Designing a nanobody against a putative acetyltransferase

The target is a putative acetyltransferase from Bacillota.

Target sequence: MPKELELEISKLYIRGIKAEDWAESKEFRCGNGSMDNFLYMEAYEEHIYRHASTTLVFYEEELAAYFTLHRAPLKFQLGENEDEKVTQDALALARLAVSRKYQGKGLGTHILKEIIIRNAYIHNEIHIITDALYEKWKWYNEIGFVPLIEDEIDEENPSEVVFMALELLDGKLIVEFIDPY

Starting nanobody, numbered sequentially along the chain: QVQLVETGGGLVQAGGSLRLSCAASGRTFSTYSIAWFRQAPGTEREFVALIFRLGGTNYADSVKGRFVISRDNDKNMAYLQMNSLKSEDTAIYYCGALKIVPLRPYNFRLNILYWGQGTQVTVSS

All structures and binding effects here are computed, not measured.

1. What happens when the binder takes Phe52 to Tyr and Phe108 to Lys? Phe52, in CDR2, rests against the target's Phe76 and Gln88. Phe108, in CDR3, lies among the target's Leu74, Phe76, Ile149 and Phe163, with backbone hydrogen bonds to Lys75 and Gln77. The design is a far poorer predicted binder than the start, which remains the incumbent. No reliable pose emerges; a charge among those hydrophobic residues is plausibly costly.

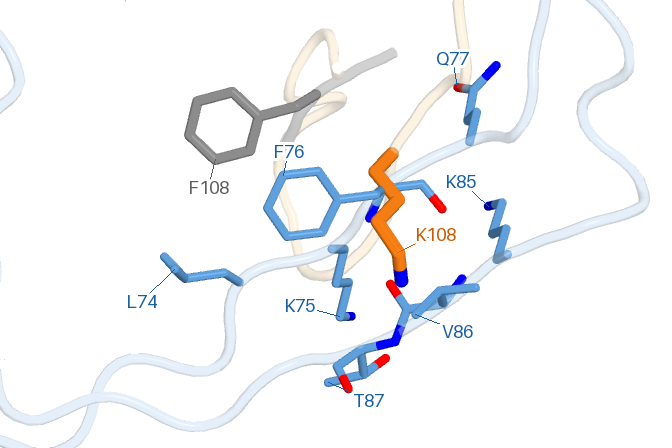
Binder Phe108 to Lys near the target's Leu74 and Phe76, with the old side chain gray, the new one orange and target residues blue. Here and below, any dashes link polar atoms that lie close in one sampled model; the text counts only contacts that most of the models share.

2. How do Tyr106 to Asn and Leu110 to Tyr fare? In CDR3, Tyr106 touches the target's His70, Ala72, Leu74 and Ile129, while Leu110 contacts its Phe76 and Leu78 and pairs backbones with Gln77 and Gly79. This design ranks worse, and its placement is uncertain. Tyrosine may be too bulky at 110, though neither replacement is tested alone.

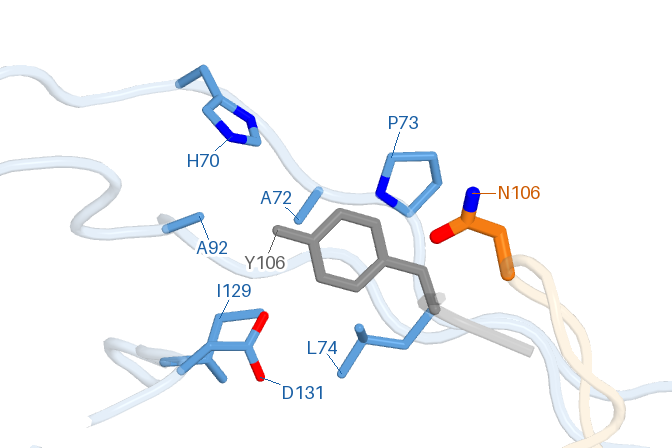
Binder Tyr106 to Asn near the target's His70, Leu74 and Ile129.

3. What about Leu54 to Asn with Phe108 to Gln? Leu54, in CDR2, meets the target's His127, Leu148 and Ala165, and Phe108 occupies the patch around its Leu74 and Phe76. The modelled interface deteriorates, leaving no dependable pose. Glutamine is uncharged, but its polar amide probably suits that oily patch badly.

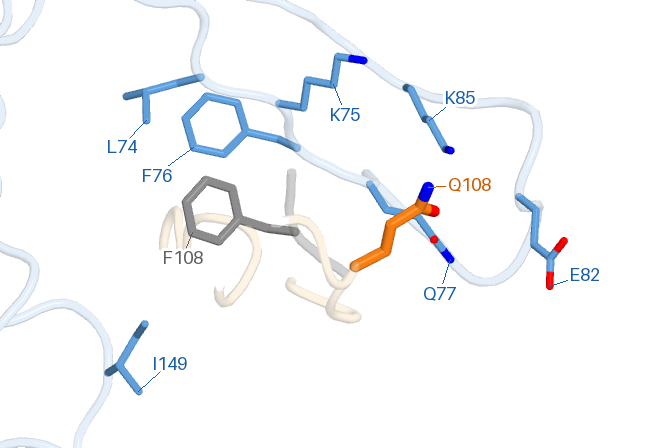
Binder Phe108 to Gln near the target's Leu74, Phe76 and Ile149.

4. What follows from Phe108 to Leu and Leu110 to Ile? Both original residues press on the target's Phe76 and hydrogen-bond to the backbone of its strand. The result is a poorer predicted binder with no settled position. Both sites stay hydrophobic, so shape may matter: leucine is smaller than phenylalanine, and isoleucine branches closer to the backbone than leucine.

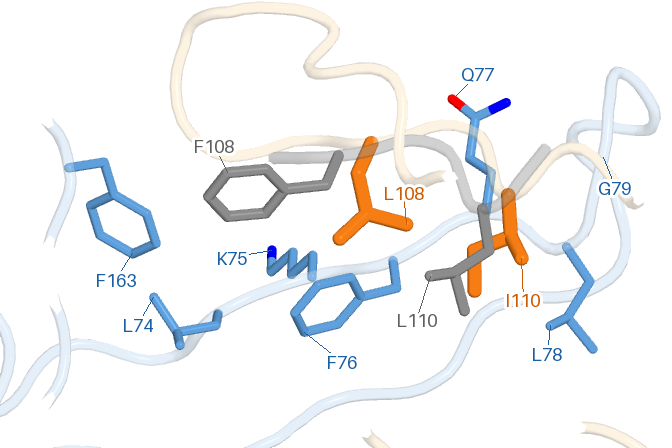
Binder Phe108 to Leu and Leu110 to Ile near the target's Leu74, Phe76 and Leu78.

5. What do Asn58 to Gln, Pro102 to Glu and Arg109 to Lys do? Asn58, in CDR2, touches the target's Val86. In CDR3, Pro102 leans on the target's Ile149 and Arg109 hydrogen-bonds to its Gly79 backbone. The design ranks worse and cannot be placed with confidence. Losing proline might loosen the loop, but the effects cannot be separated.

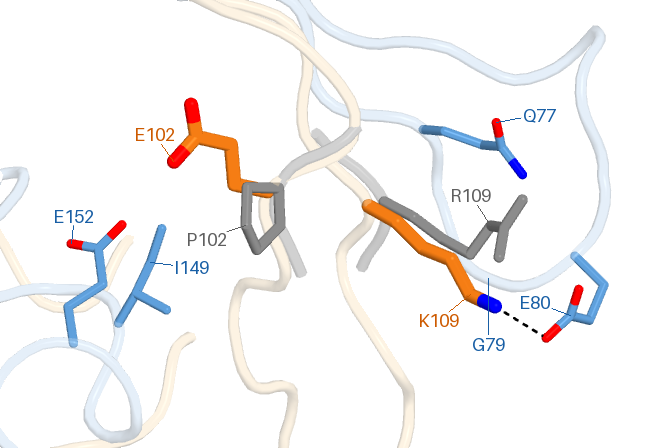
Binder Arg109 to Lys and Pro102 to Glu near the target's Gly79, Glu80 and Ile149.

6. How does the binder respond to Phe108 to Ser and Leu110 to Gln? Between them, the old side chains cover the target's Leu74, Phe76 and Leu78. The modelled interface deteriorates sharply, and no trustworthy pose remains. Polar replacements presumably give up the benefit of shielding this hydrophobic strip from water.

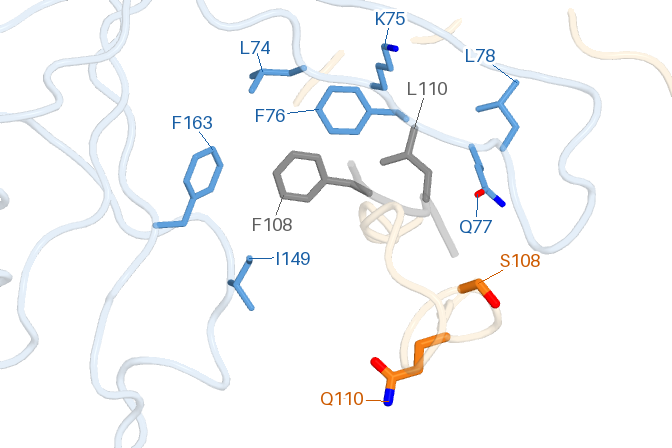
Binder Phe108 to Ser and Leu110 to Gln near the target's Leu74, Phe76 and Leu78.

7. What comes of Arg53 to Ile and Thr57 to Asn in CDR2? Arg53 forms a salt bridge with the target's Glu150, hydrogen-bonds to its Pro147 backbone and touches its Leu148; Thr57 only grazes the target's Gln88. The ranking is essentially unchanged, so the incumbent stays. Ile53 keeps just the Leu148 contact, and Asn57 has no lasting partner. Binder Arg109 gains the target's Gln77, while binder Ile100 loses its Phe76. The salt bridge seems dispensable in this pose.

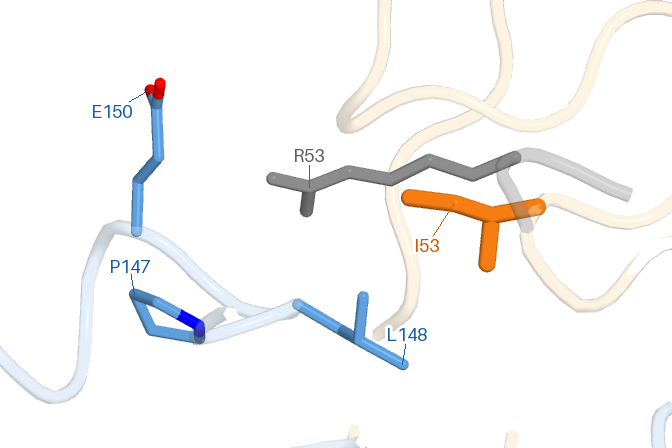
Binder Arg53 to Ile near the target's Pro147, Leu148 and Glu150.

8. Where do Leu50 to Arg and Tyr106 to Phe lead? Leu50, in CDR2, sits against the target's Val86, and Tyr106 against its His70, Ala72, Leu74 and Ile129. The design ranks far worse, without a credible pose. Phenylalanine merely lacks a hydroxyl, so the long, charged arginine beside a valine is the likelier cause, though this is unproven.

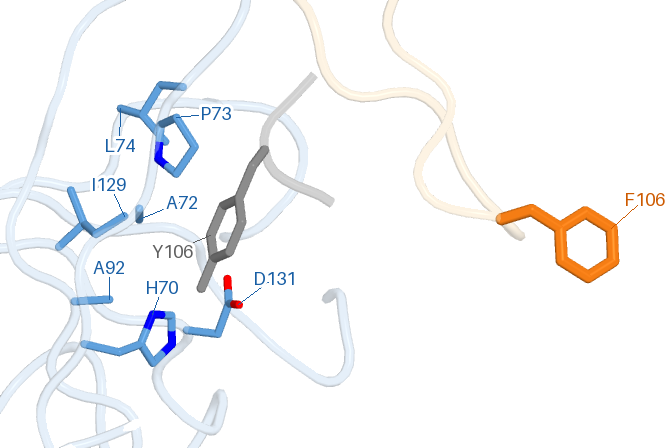
Binder Tyr106 to Phe near the target's His70, Leu74 and Ile129.

9. What is the effect of Phe52 to Thr with Thr57 to Leu? Phe52 contacts the target's Phe76 and Gln88, and Thr57 just brushes that glutamine. This is a poorer predicted binder, and its pose is unresolved. Threonine is probably too small to replace the ring against Phe76.

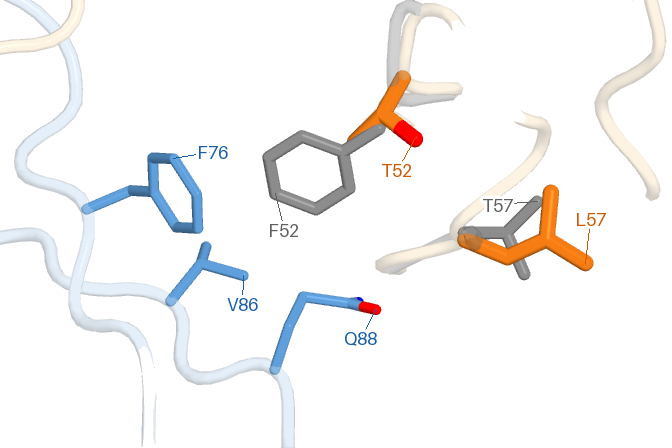
Binder Phe52 to Thr and Thr57 to Leu near the target's Phe76, Val86 and Gln88.

10. What happens with Lys99 to Asn and Pro105 to Asn? Neither CDR3 residue makes consistent contact with the target. The design ranks better and becomes the incumbent. The asparagines make no consistent contact either, although binder Tyr106 now reaches the target's Phe163. The contacts explain little; removing a charge and a rigid proline may let the loop settle differently.

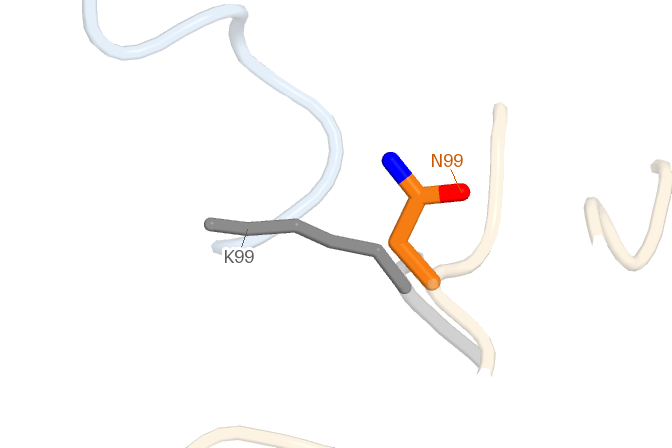
Binder Lys99 to Asn, with no target residue close enough to draw.

11. How do Leu54 to Asn and Tyr106 to Gly fare? In the incumbent, Leu54 has no stable partner, while Tyr106 touches the target's Ala72, Leu74, Ile129 and Phe163 and pairs backbones with Lys75. The modelled interface improves greatly, and both replacements are carried forward. The binder shifts: Asn54 hydrogen-bonds to the target's Gln88 and meets its Asn124 and Ile126, and Gly106 pairs backbones with its Leu148. Binder Phe52 and Arg53 gain the target's Ile126, Arg53 also reaching Leu169, while binder Pro102 and Phe108 release Ile149 and Phe163, respectively. Glycine's flexibility may permit this arrangement, but the credit belongs to the pair.

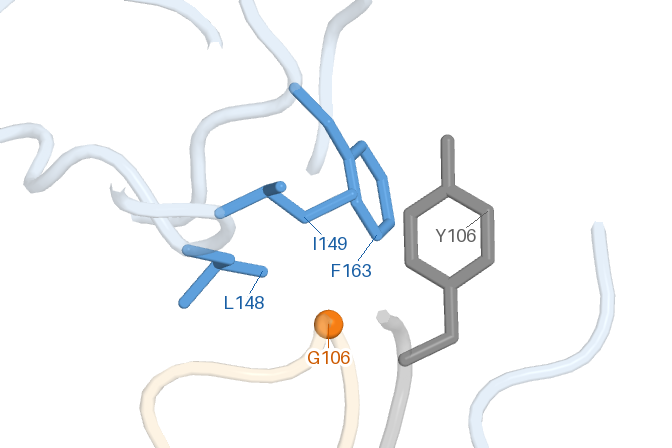
Binder Tyr106 to Gly near the target's Leu148, Ile149 and Phe163.

12. What about Phe52 to Leu with Asn58 to Asp? Phe52 now spans the target's Phe76, Val86, Gln88 and Ile126; Asn58 touches its Val86 and hydrogen-bonds to its Thr87 backbone. A far poorer predicted binder results. Asp58 keeps those contacts, but Leu52 loses Phe76 and Val86. The pose moves, with binder Phe47 and Leu50 taking up Phe76, and binder Arg104 losing its salt bridge to the target's Glu150. The ring at 52 probably helps hold the binder in register.

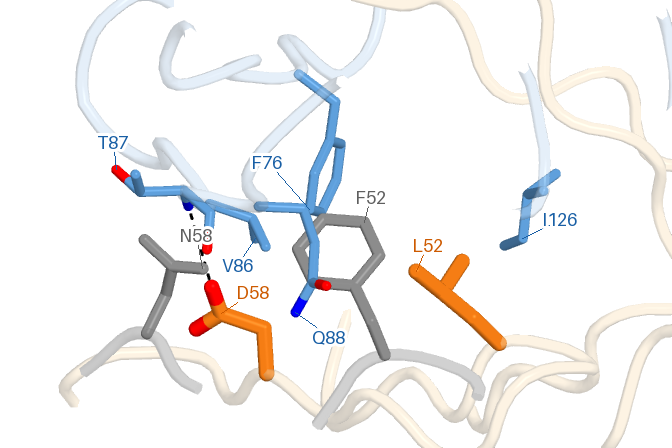
Binder Phe52 to Leu and Asn58 to Asp near the target's Phe76, Val86 and Ile126.

13. What do Asn107 to Tyr, Phe108 to Leu and Arg109 to Lys do together? Asn107 touches the target's Lys75, and Phe108 its Leu74, Phe76, His127 and Leu148. Arg109 binds the target's Gly79 backbone and forms a salt bridge with its Glu80. This better predicted binder takes over as the incumbent. Tyr107 adds the target's Phe76 and Lys85, Leu108 preserves the ring's contacts, and Lys109 keeps the salt bridge without the hydrogen bond. Binder Arg104 also pairs backbones with the target's Glu150. Tyrosine's broader surface may help, and leucine may fit better at 108 since the pose shifted.

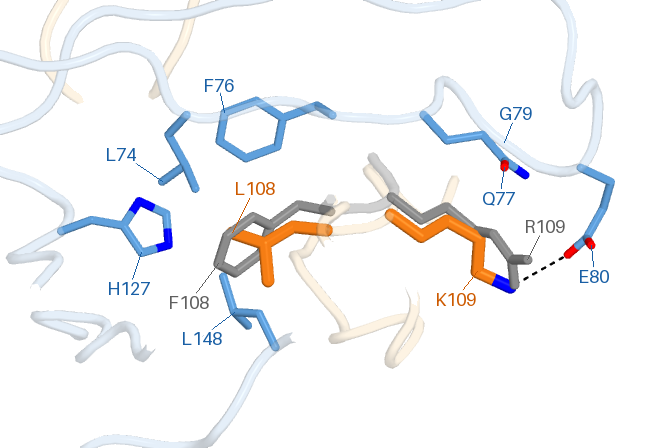
Binder Phe108 to Leu and Arg109 to Lys near the target's Phe76, Glu80 and His127.

14. What follows from Phe52 to Glu, Arg53 to Lys and Leu108 to Asp? Phe52 and Leu108 both contact the target's Phe76. Arg53 touches the target's Ile126 and Leu169, forms a salt bridge with its Glu167 and hydrogen-bonds to its Leu168 backbone. The design ranks far worse and has no reliable pose. Burying carboxylates around Phe76 probably costs more than exchanging one positive side chain for another.

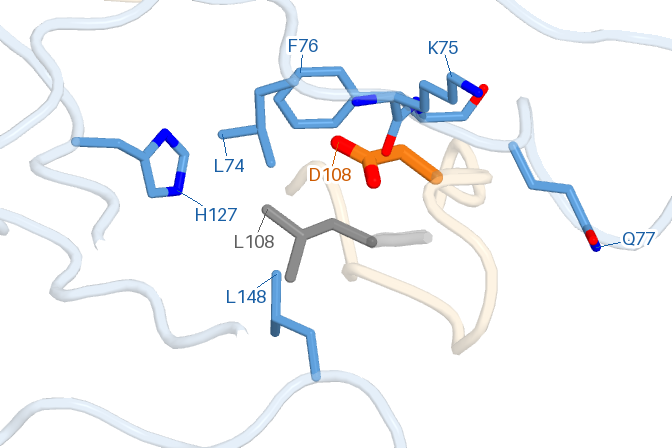
Binder Leu108 to Asp near the target's Leu74, Phe76 and Leu148.

15. How does the binder take Arg53 to Thr, Tyr107 to Asp and Leu110 to Ser? Arg53 pairs with the target's Glu167, Tyr107 lies along its Lys75, Phe76 and Lys85, and Leu110 covers its Phe76 and Leu78. The modelled interface deteriorates severely, and the placement becomes uncertain. These short polar residues likely sacrifice both hydrophobic cover and the salt bridge.

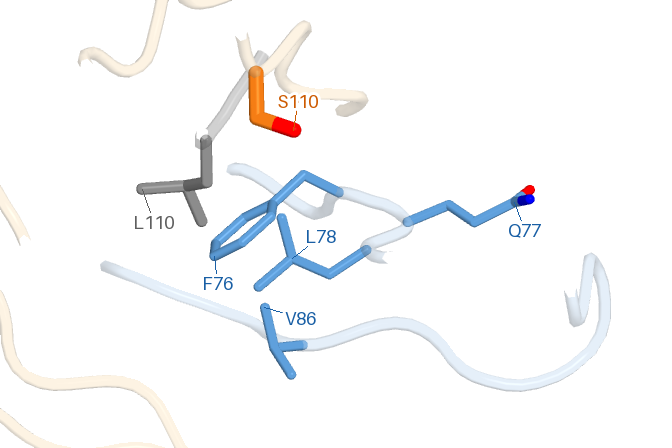
Binder Leu110 to Ser near the target's Phe76, Leu78 and Val86.

16. What comes of Ile100 to Arg and Arg104 to Phe in CDR3? Ile100 rests on the target's Phe76 and His127, and Arg104 holds its Glu150 by both backbone and charge. The design ranks worse. Phe104 retains only the backbone bond. Arg100 leaves Phe76 and forms a salt bridge with the target's Glu167, which binder Arg53 loses. Binder Asn54 regains a hydrogen bond to the target's Gln88, but binder Leu108 loses its Leu148. The new ion pair apparently just displaces an existing one.

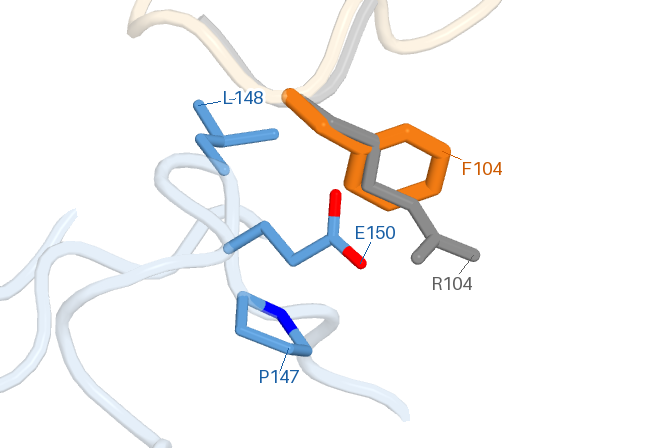
Binder Arg104 to Phe near the target's Pro147, Leu148 and Glu150.

17. Where do Ile100 to Thr, Leu108 to Phe and Lys109 to Arg lead? Ile100 and Leu108 share the target's Phe76 and His127, and Lys109 pairs with its Glu80. The outcome is a poorer predicted binder. Thr100 trades His127 for a hydrogen bond to the target's Glu167, Phe108 adds its Ala165, and Arg109 recovers the bond to its Gly79 but drops the salt bridge. The new contacts apparently do not repay the lost packing and charge pairing.

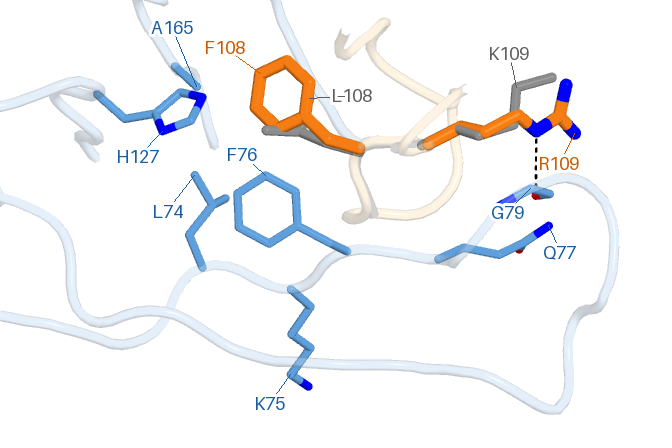
Binder Leu108 to Phe and Lys109 to Arg near the target's Phe76, Gly79 and His127.

18. What is the effect of Phe52 to Ile, Leu103 to Ile and Leu108 to Phe? Phe52 touches the target's Phe76, Gln88 and Ile126; Leu103, in CDR3, its Gln77; and Leu108 its Leu74, Phe76, His127 and Leu148. The design ranks far worse. The pose shifts, Ile52 loses Phe76, and Ile103 only skims the target's Phe163. Phe108 leaves His127 and Leu148 for the target's Lys75 and Gln88 and loses its backbone bond to Gln77. As in design 12, removing the ring at 52 may unseat the binder.

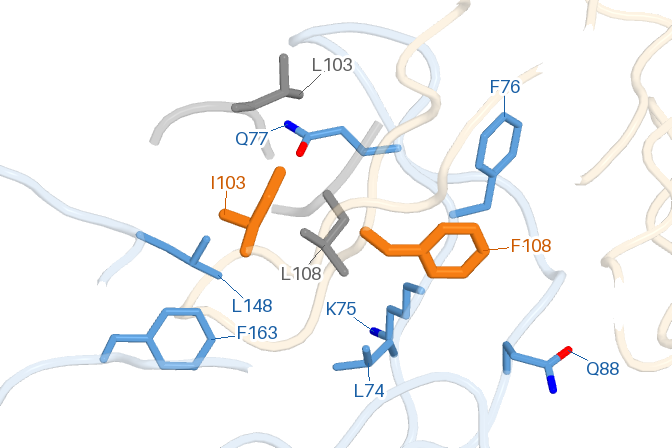
Binder Leu108 to Phe and Leu103 to Ile near the target's Phe76, Gln77 and Phe163.

The best overall is design 13, a far better predicted binder than the start, with a confidently modelled interface. It carries Leu54 to Asn, Lys99 to Asn, Pro105 to Asn, Tyr106 to Gly, Asn107 to Tyr, Phe108 to Leu and Arg109 to Lys.

Final sequence: QVQLVETGGGLVQAGGSLRLSCAASGRTFSTYSIAWFRQAPGTEREFVALIFRNGGTNYADSVKGRFVISRDNDKNMAYLQMNSLKSEDTAIYYCGALNIVPLRNGYLKLNILYWGQGTQVTVSS

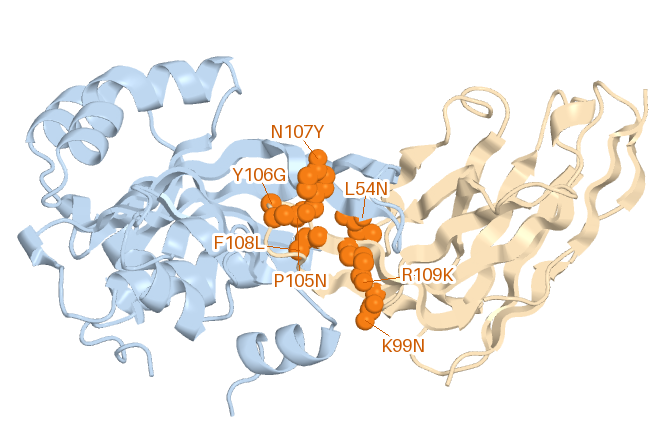
The whole final complex, with the target pale blue, the binder pale orange and side chains that differ from the start as orange spheres.

What does this target want from a binder? The predictions favor hydrophobic cover around its Phe76, supplied by binder Phe52, Ile100, Tyr107, Leu108 and Leu110, with Leu50 on the target's Val86. They also favor CDR3 backbone pairing on two fronts: binder positions 108 and 110 with the target's Lys75, Gln77 and Gly79, and positions 104 to 106 with its Leu148 and Glu150. Glycine at 106 and asparagine at 54 go with this pose. Positive side chains at binder positions 53, 104 and 109 complement the target's Glu167, Glu150 and Glu80.

The predictions disfavor polar or charged residues at binder positions 100, 108 and 110, and every design replacing Phe52 or Leu110 ranks worse. Since replacements always come in groups, these preferences are inferred, and they depend on context: Asn54, Leu108 and Lys109 each appear in both better and poorer predicted binders.